# A nanobody against Flammeovirga arsenate reductase

The starting design was a 113-residue nanobody (VHH) set against a largely helical patch of arsenate reductase from Flammeovirga.

Target sequence: MSLSITKRPVILYDSSCPKQSKFAKDVNLKIADLREIEVNACPISERLLVGILEKMRVKPSSVLINEKSPWYRCFSDDFNEMNDVVLVRTLVDFPSLLKTPIVILDEQVFVDPKEEYLPVEELAY

Starting nanobody: QVQLVESGGGLVQPGRSLRLSCAASGYTLGYYGAAWYRQAPGKQRELVASIASYGKTNYADSVKGRFTISRDNGKNTVYLQMNSLKPEDTAVYYCNVNETAYWGQGTQVTVSS

Backbone model:
């Protein structure tokens, strides 16, 4: 049984980055009831990260890793060998390692997407 | 709501040791990764040492073998043991938890003869 990632559409983003803040606002105009999660303000939910990993199982874990993080060099040799539990804990511990923005919509996970690639309805408000 | 307080800095001669402490209130340090950073005058803040919630430690090349990060979850405190101090270790030292959530005021370490 696969658990639902979220009840609402979600964007995870780094609000200290002006480009990501603008992207989050643009997406908010197109997706009703969007929950905005600033990964730089509060610890990321471990359950949310587990859900993201489960939906992205068929892709290399490097899709989720921000190689521009100041922590990347501390872990770069380890990422391909980490089990999911350690990977999730690492991303909770050091959230800049998570590639952002991430949009979760209709149980699909979109990592660093362009706005036009999101499957939104024409009823964007 | 969360406070991080660094302590243990001071003026010491080269080759001596200091132990820095980072105490937290309103926050359980053991649930998240912690790190020590330092910032010398006119320079960017740089990572010195880190400890993941599962215990893995990492160190900047400039401090490997001399500095040790550790944690006492019972005291909700993170430590940085700094041995064989050099003048280039002179900086304000900051602890941080969860990378971006909280910063203390820092503690000054000055190493000079």
């Amino acid at each position: 049984m696969s658990l639902s990632i979220t009840k609402r559409p979600v964007i995870l983003y780094d609000s200290s980055c002006p480009k990501q803040s603008k992207f989050a606002k643009d997406v908010n105009l197109k997706i009703a009831d969007l929950r905005e999660i600033e990964v730089n303000a509060c610890p990321i939910s471990e359950r949310l990260l587990v859900g993201i990993l489960e939906k992205m199982r068929v892709k290399p874990s490097s899709v989720l890793i921000n190689e521009k993080s100041p922590w990347y060099r501390c872990f770069s040799d380890d990422f391909n060998e980490m089990n999911d539990v350690v990977l999730v804990r690492t991303l909770v511990d050091f959230p800049s390692l998570l590639k952002t923005p991430i949009v979760i919509l209709d149980e699909q996970v979109f990592v660093d997407p362009k706005e036009e690639y999101l499957p939104v309805e024409e009823l964007a408000y | 709501q969360v406070q991080l307080v660094e302590s243990g800095g001071g003026l010491v001669q080269p080759g001596r040791s200091l132990r820095l402490s980072c105490a937290a209130s309103g926050y359980t340090l053991g649930y998240y990764g912690a790190a020590w950073y330092r910032q010398a005058p006119g320079k960017q803040r740089e990572l010195v040492a880190s400890i993941a919630s599962y215990g893995k430690t990492n160190y900047a090349d400039s401090v490997k073998g001399r500095f040790t990060i550790s944690r006492d979850n019972g005291k909700n405190t993170v430590y940085l043991q700094m041995n064989s101090l050099k003048p280039e270790d002179t900086a304000v030292y900051y602890c941080n938890v969860n990378e971006t959530a909280y910063w203390g005021q820092g503690t000054q370490v000055t190493v000079s003869s």

All structures and outcomes were computed rather than measured, with each effect judged by comparing predicted interfaces. Numbering is sequential along each chain and follows no antibody scheme.

The nanobody's Ala35, Tyr37, Leu47 and Ser50 surrounded target Trp71. CDR1 and CDR2 lay along the target's helical residues from Val86 to Asp93, and CDR2 also reached Cys74, Phe75 and Asp78. CDR3 met target Phe94, Pro95 and Ser96.

## CDR3 and the target's Ser96

The first mutant carried E99D and T100N. Binder Glu99 had hydrogen-bonded to target Trp71 and Ser96 and rested against Phe94 and Pro95, while binder Thr100 had no stable partner. The pair was predicted to improve binding and was carried forward. Asp99 kept the hydrogen bonds with a shorter side chain, and Asn100 only grazed target Asn40, so the contacts did not explain the gain.

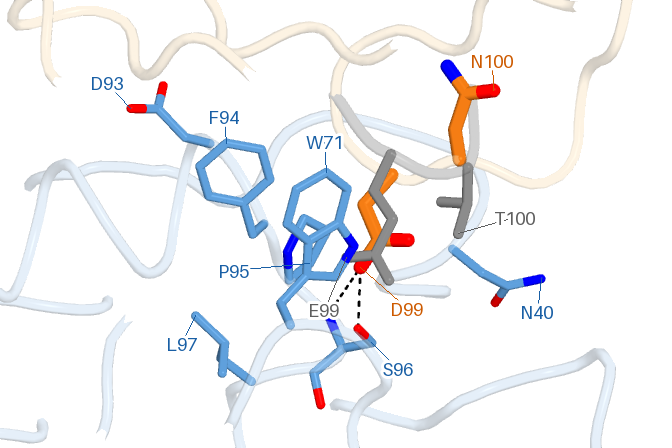
E99D and T100N near target Asn40, Trp71 and Ser96, with old side chains gray, new ones orange and target residues blue. In every panel, a dashed line is a polar contact in that particular model; a bond that most other predictions lack is treated as absent in the text.

## CDR1 and CDR2 along the helices

K56N changed a CDR2 lysine that lay against target Phe75 and formed a salt bridge with Asp78. It was predicted to impair binding severely compared with the best design so far, and the nanobody could not be placed reliably. A short, neutral asparagine probably replaced neither the lysine's reach nor its charge.

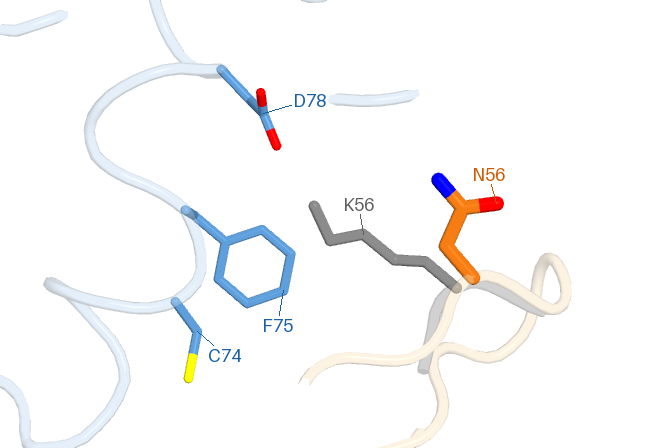
K56N beside target Cys74, Phe75 and Asp78.

G33D came with the reversion D99E. The backbone of binder Gly33 had hydrogen-bonded to target Asp93, while binder Asp99 held target Trp71 and Ser96. Predicted binding was greatly impaired, and no dependable arrangement emerged. A side chain at position 33 may have crowded this close approach, with the acid also repelling target Asp93.

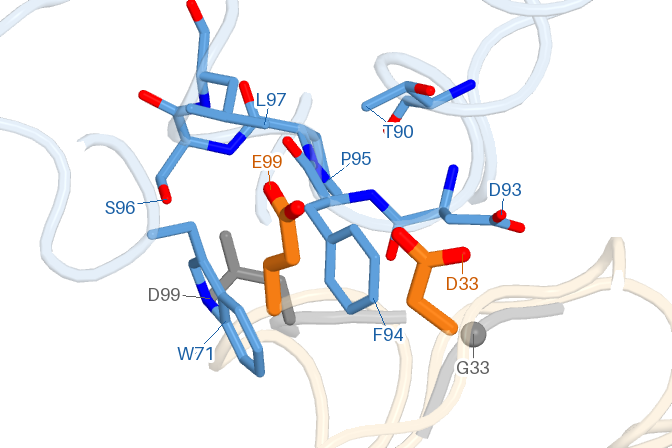
G33D and D99E laid onto the earlier design's pose, near target Trp71, Asp93 and Ser96.

N58K replaced a CDR2 asparagine that touched target Cys74. The prediction was a large impairment of binding. Lys58 gained a hydrogen bond to that cysteine's backbone and a salt bridge to target Asp78, but binder Tyr54 and Lys56 lost their packing against target Thr90 and Phe75, respectively. The neighbouring lysines may have competed for the same acid, though the contacts gave no clear explanation.

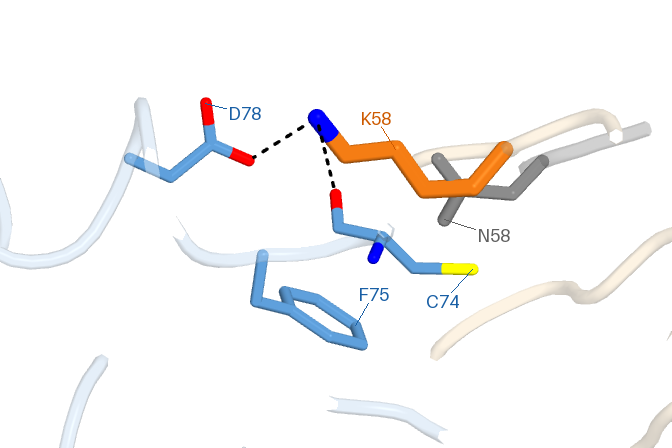
N58K beside target Cys74, Phe75 and Asp78.

Y54I and N100H were tried together. Binder Tyr54 had covered target Val86, Arg89 and Thr90 and hydrogen-bonded to the threonine, whereas binder Asn100 merely brushed target Asn40. This mutant was predicted to impair binding sharply, and its position was uncertain. Isoleucine lacks both the flat ring and the hydroxyl, a plausible cause, although the histidine could have contributed.

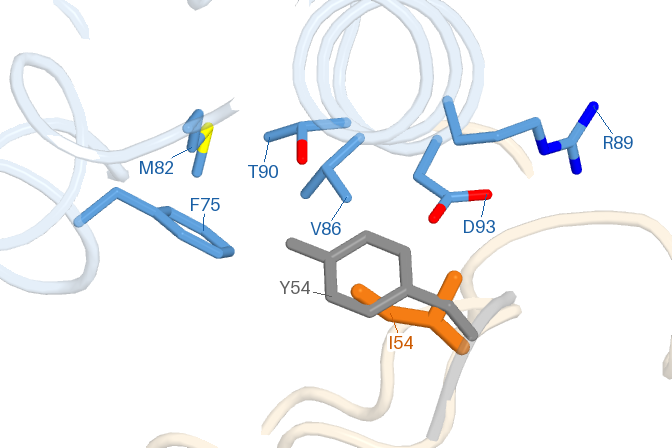
Y54I among target Val86, Arg89 and Thr90.

## The loops around the target's Arg89 to Ser96

A34M was paired with D99E. Binder Ala34 had only skimmed target Phe94, and binder Asp99 was bonded to target Trp71 and Ser96. Predicted binding was essentially unchanged, and neither mutation was kept. Met34 found no lasting contact, while Glu99 preserved the hydrogen bonds. This apparent tolerance for glutamate pointed to G33D as the problem in the earlier pair.

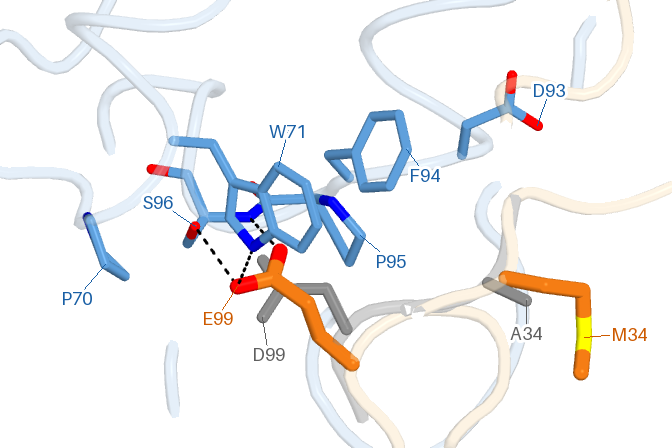
A34M and D99E near target Trp71, Phe94 and Ser96.

Y31R and D99N altered a CDR1 residue whose backbone bonded to target Arg89, and the CDR3 acid that held target Trp71 and Ser96. Together they were predicted to impair binding heavily. Arg31 retained the backbone bond, but Asn99 lost its hydrogen bonds and made only glancing contact with target Asn40, Pro43 and Pro95. An amide may be a poorer acceptor here than a carboxylate, though a positive charge near target Arg89 could also have hurt.

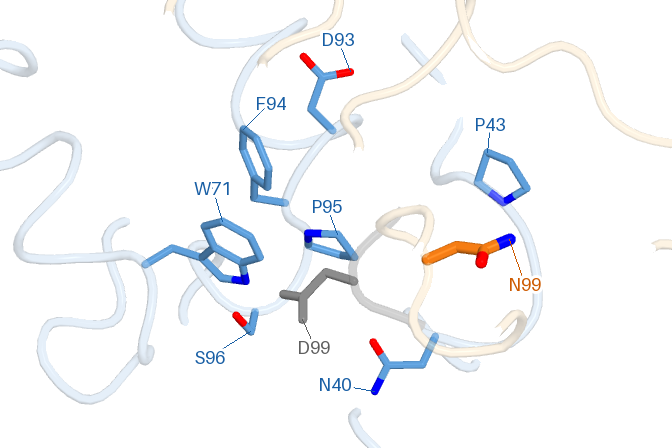
D99N with target Asn40, Pro43, Trp71, Pro95 and Ser96.

The next mutant combined Y27W and G33L in CDR1. Tyr27 had lightly touched target Pro43, and the Gly33 backbone was bonded to target Asp93. A severe impairment of binding was predicted, with no trustworthy placement. Leucine is uncharged, so its resemblance in outcome to aspartate suggested a lack of room at position 33, although neither was tested alone.

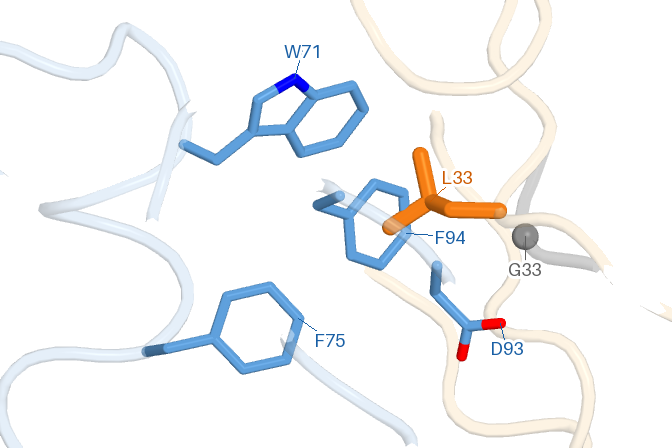
G33L laid onto the earlier design's pose, near target Trp71, Phe75, Asp93 and Phe94.

Y32Q and Y54Q exchanged binder rings for amides. Tyr32 had rested on target Pro43 and Val92, and Tyr54 on target Val86, Arg89 and Thr90. Modelled binding was strongly impaired, and the complex had no well-defined geometry. Flexible, polar glutamine probably covered these surfaces poorly, but the loss could not be assigned to either site.

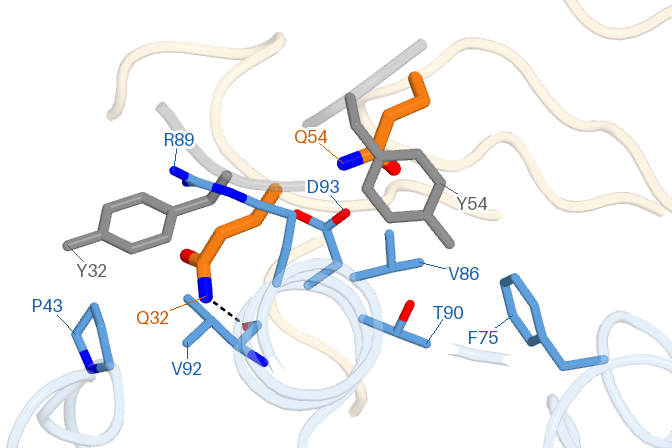
Y32Q and Y54Q near target Pro43, Val86, Arg89, Thr90 and Val92.

Y54R changed only the binder tyrosine lying over target Val86, Arg89 and Thr90. It was predicted to impair binding greatly, leaving the nanobody's position unresolved. This isolated position 54 as sensitive. The likely cost was the loss of the ring and hydroxyl, perhaps compounded by repulsion from target Arg89.

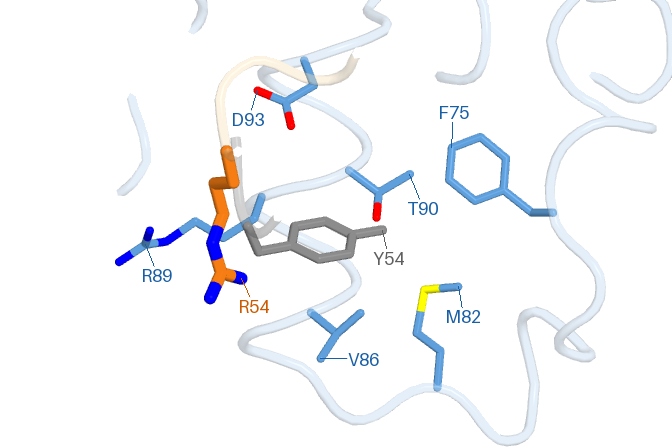
Y54R among target Val86, Arg89 and Thr90.

D99S replaced the binder acid bonded to target Trp71 and Ser96. Binding was predicted to be far weaker. Ser99 still touched target Phe94 and Pro95 but made none of the hydrogen bonds, and binder Asn98 lost its bond to the backbone of target Val92. The acid therefore seemed to help position its neighbour as well.

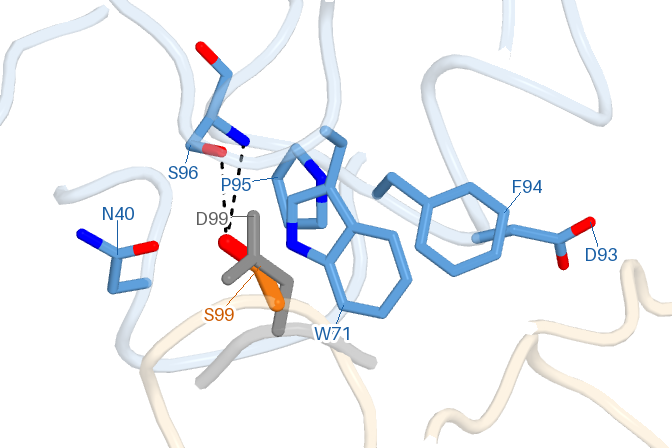
D99S near target Trp71, Phe94, Pro95 and Ser96.

S50A and Y54F each removed a CDR2 hydroxyl. Ser50 had sat against target Trp71, and Tyr54 had hydrogen-bonded to target Thr90. The pair was predicted to impair binding by a wide margin. Ala50 touched target Trp71 and Phe94, while Phe54 stayed on target Val86 and Arg89 but lost Thr90. A need for the tyrosine hydroxyl would fit every substitution at position 54, though S50A may have shared the blame.

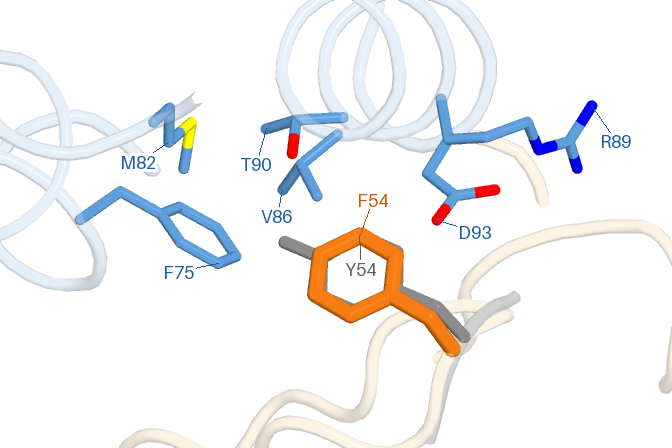
Y54F among target Val86, Arg89 and Thr90.

## The target's Trp71 and its surroundings

S50G and N58F changed the CDR2 residues touching target Trp71 and Cys74, respectively. Predicted binding improved, and this mutant became the best design so far. Phe58 spread across target Trp71, Cys74 and Phe75, while Gly50 scarcely reached the tryptophan. The ring probably suited this nonpolar patch, and glycine may have made room, but their effects were not separated. Binder Tyr54 and Lys56 lost the same packing as with N58K, so those losses alone were unlikely to explain that earlier result.

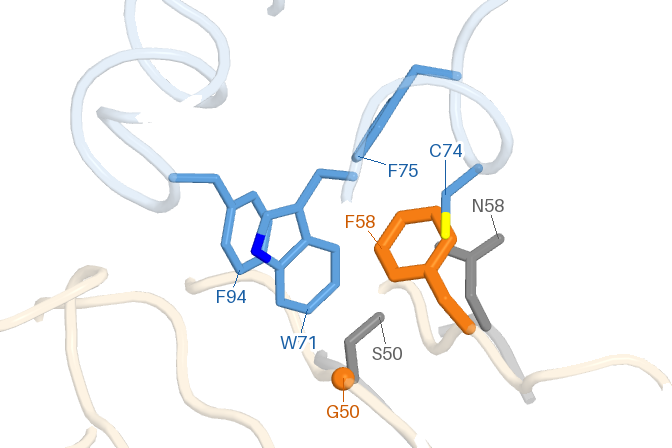
S50G and N58F with target Trp71, Cys74, Phe75 and Phe94.

On this background, Y32K was combined with D99S. Binder Tyr32 had lain against target Pro43 and Val92, and binder Asp99 still bonded to target Trp71 and Ser96. The mutations were predicted to impair binding. Lys32 only grazed target Pro43 and Asp93, and Ser99 kept just target Pro95. Binder Phe58 gained contact with target Phe94, but binder Lys56 lost its salt bridge and Asn98 its bond to target Val92. The added packing apparently could not offset the missing ring and polar contacts.

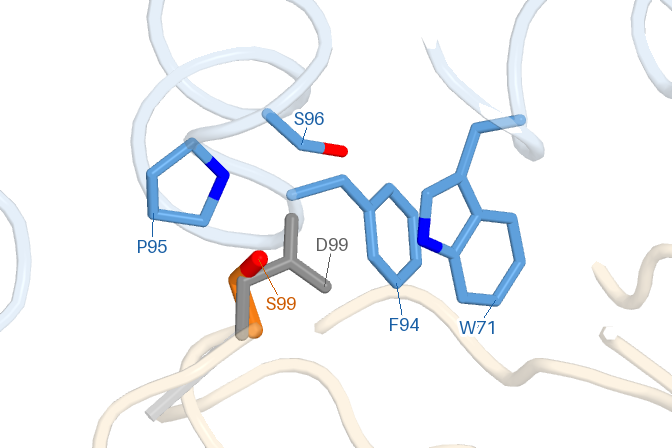
D99S beside target Trp71, Phe94, Pro95 and Ser96.

## CDR1 at the target's Arg89, and the CDR3 edge

Y31E replaced the binder tyrosine whose backbone bonded to target Arg89. No appreciable change in binding was predicted, and tyrosine was retained. Glu31 made the same bond, consistent with a contact that depended little on the side chain.

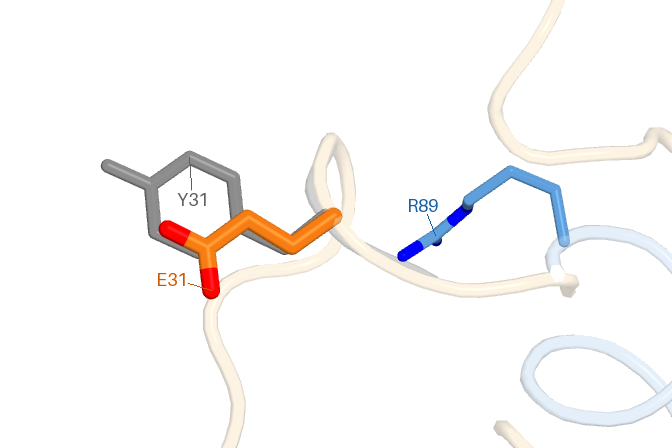
Y31E beside target Arg89.

D99E was then made alone, lengthening the binder acid that held target Trp71 and Ser96. Predicted binding held level, so Asp99 stayed. Glu99 kept the hydrogen bonds and added packing against both partners. Either acid seemed to serve, which hinted that T100N had contributed to the first mutant's gain, albeit on a different background.

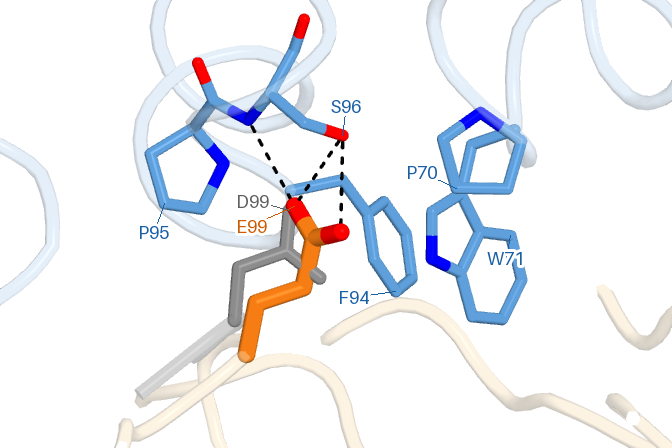
D99E near target Trp71, Phe94, Pro95 and Ser96.

A101D changed a CDR3 alanine that touched target Asn40 and shared a backbone-to-backbone hydrogen bond with it. The mutation was predicted to improve binding and was carried forward. Asp101 preserved those contacts and added a side-chain hydrogen bond to the same asparagine, probably securing this edge of the interface. Binder Asp99 lost its bond to target Trp71, apparently an affordable trade.

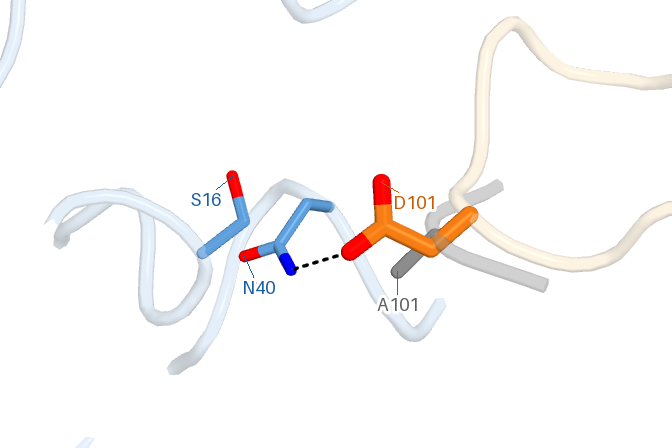
A101D with target Ser16 and Asn40.

Y31E was tried again on the updated design, where the binder's Tyr31 backbone still bonded to target Arg89. It was predicted to leave binding about the same and was not kept. The backbone bond persisted, and the new acid formed no salt bridge with the arginine.

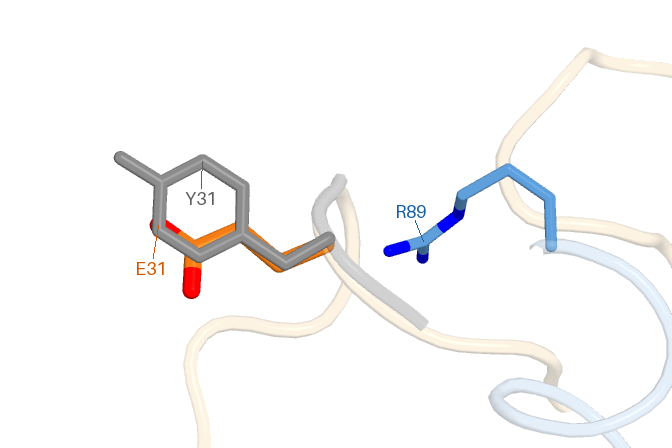
Y31E next to target Arg89.

## The whole interface

The best design overall carried S50G, N58F, E99D, T100N and A101D. Together these were predicted to improve binding greatly over the start, and the interface was modelled with confidence.

Final nanobody: QVQLVESGGGLVQPGRSLRLSCAASGYTLGYYGAAWYRQAPGKQRELVAGIASYGKTFYADSVKGRFTISRDNGKNTVYLQMNSLKPEDTAVYYCNVNDNDYWGQGTQVTVSS

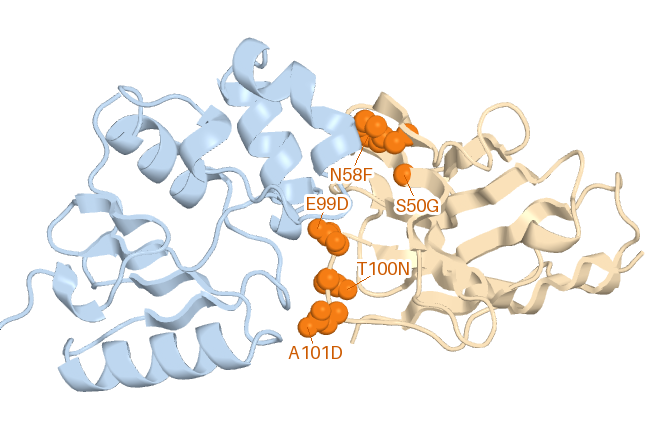
The final complex, with the target pale blue, the binder pale orange and side chains that differ from the start as orange spheres.

The predictions favored aromatic cover for this target's exposed nonpolar surfaces. Binder Tyr54 lay on target Val86 and Arg89 with its hydroxyl bonded to Thr90. Binder Phe58, accompanied by Gly50, covered target Trp71, Cys74 and Phe75. Binder Tyr32 on target Pro43 and Val92 also appeared worth keeping, though it was changed only in paired mutations.

Around those rings, the predictions favored specific polar partners: binder Lys56 for target Asp78, either acid at binder position 99 for target Ser96, and binder Asp101 for target Asn40. Binder Ser53 and Asn98 also supplied hydrogen bonds but were never varied. Position 31 bonded through its backbone and accepted either tyrosine or glutamate.

The binder changes disfavored by the predictions were replacing Tyr54, swapping Lys56 for asparagine, putting lysine at 58, removing the charge at 99 and, on the evidence of paired mutations, giving Gly33 a side chain.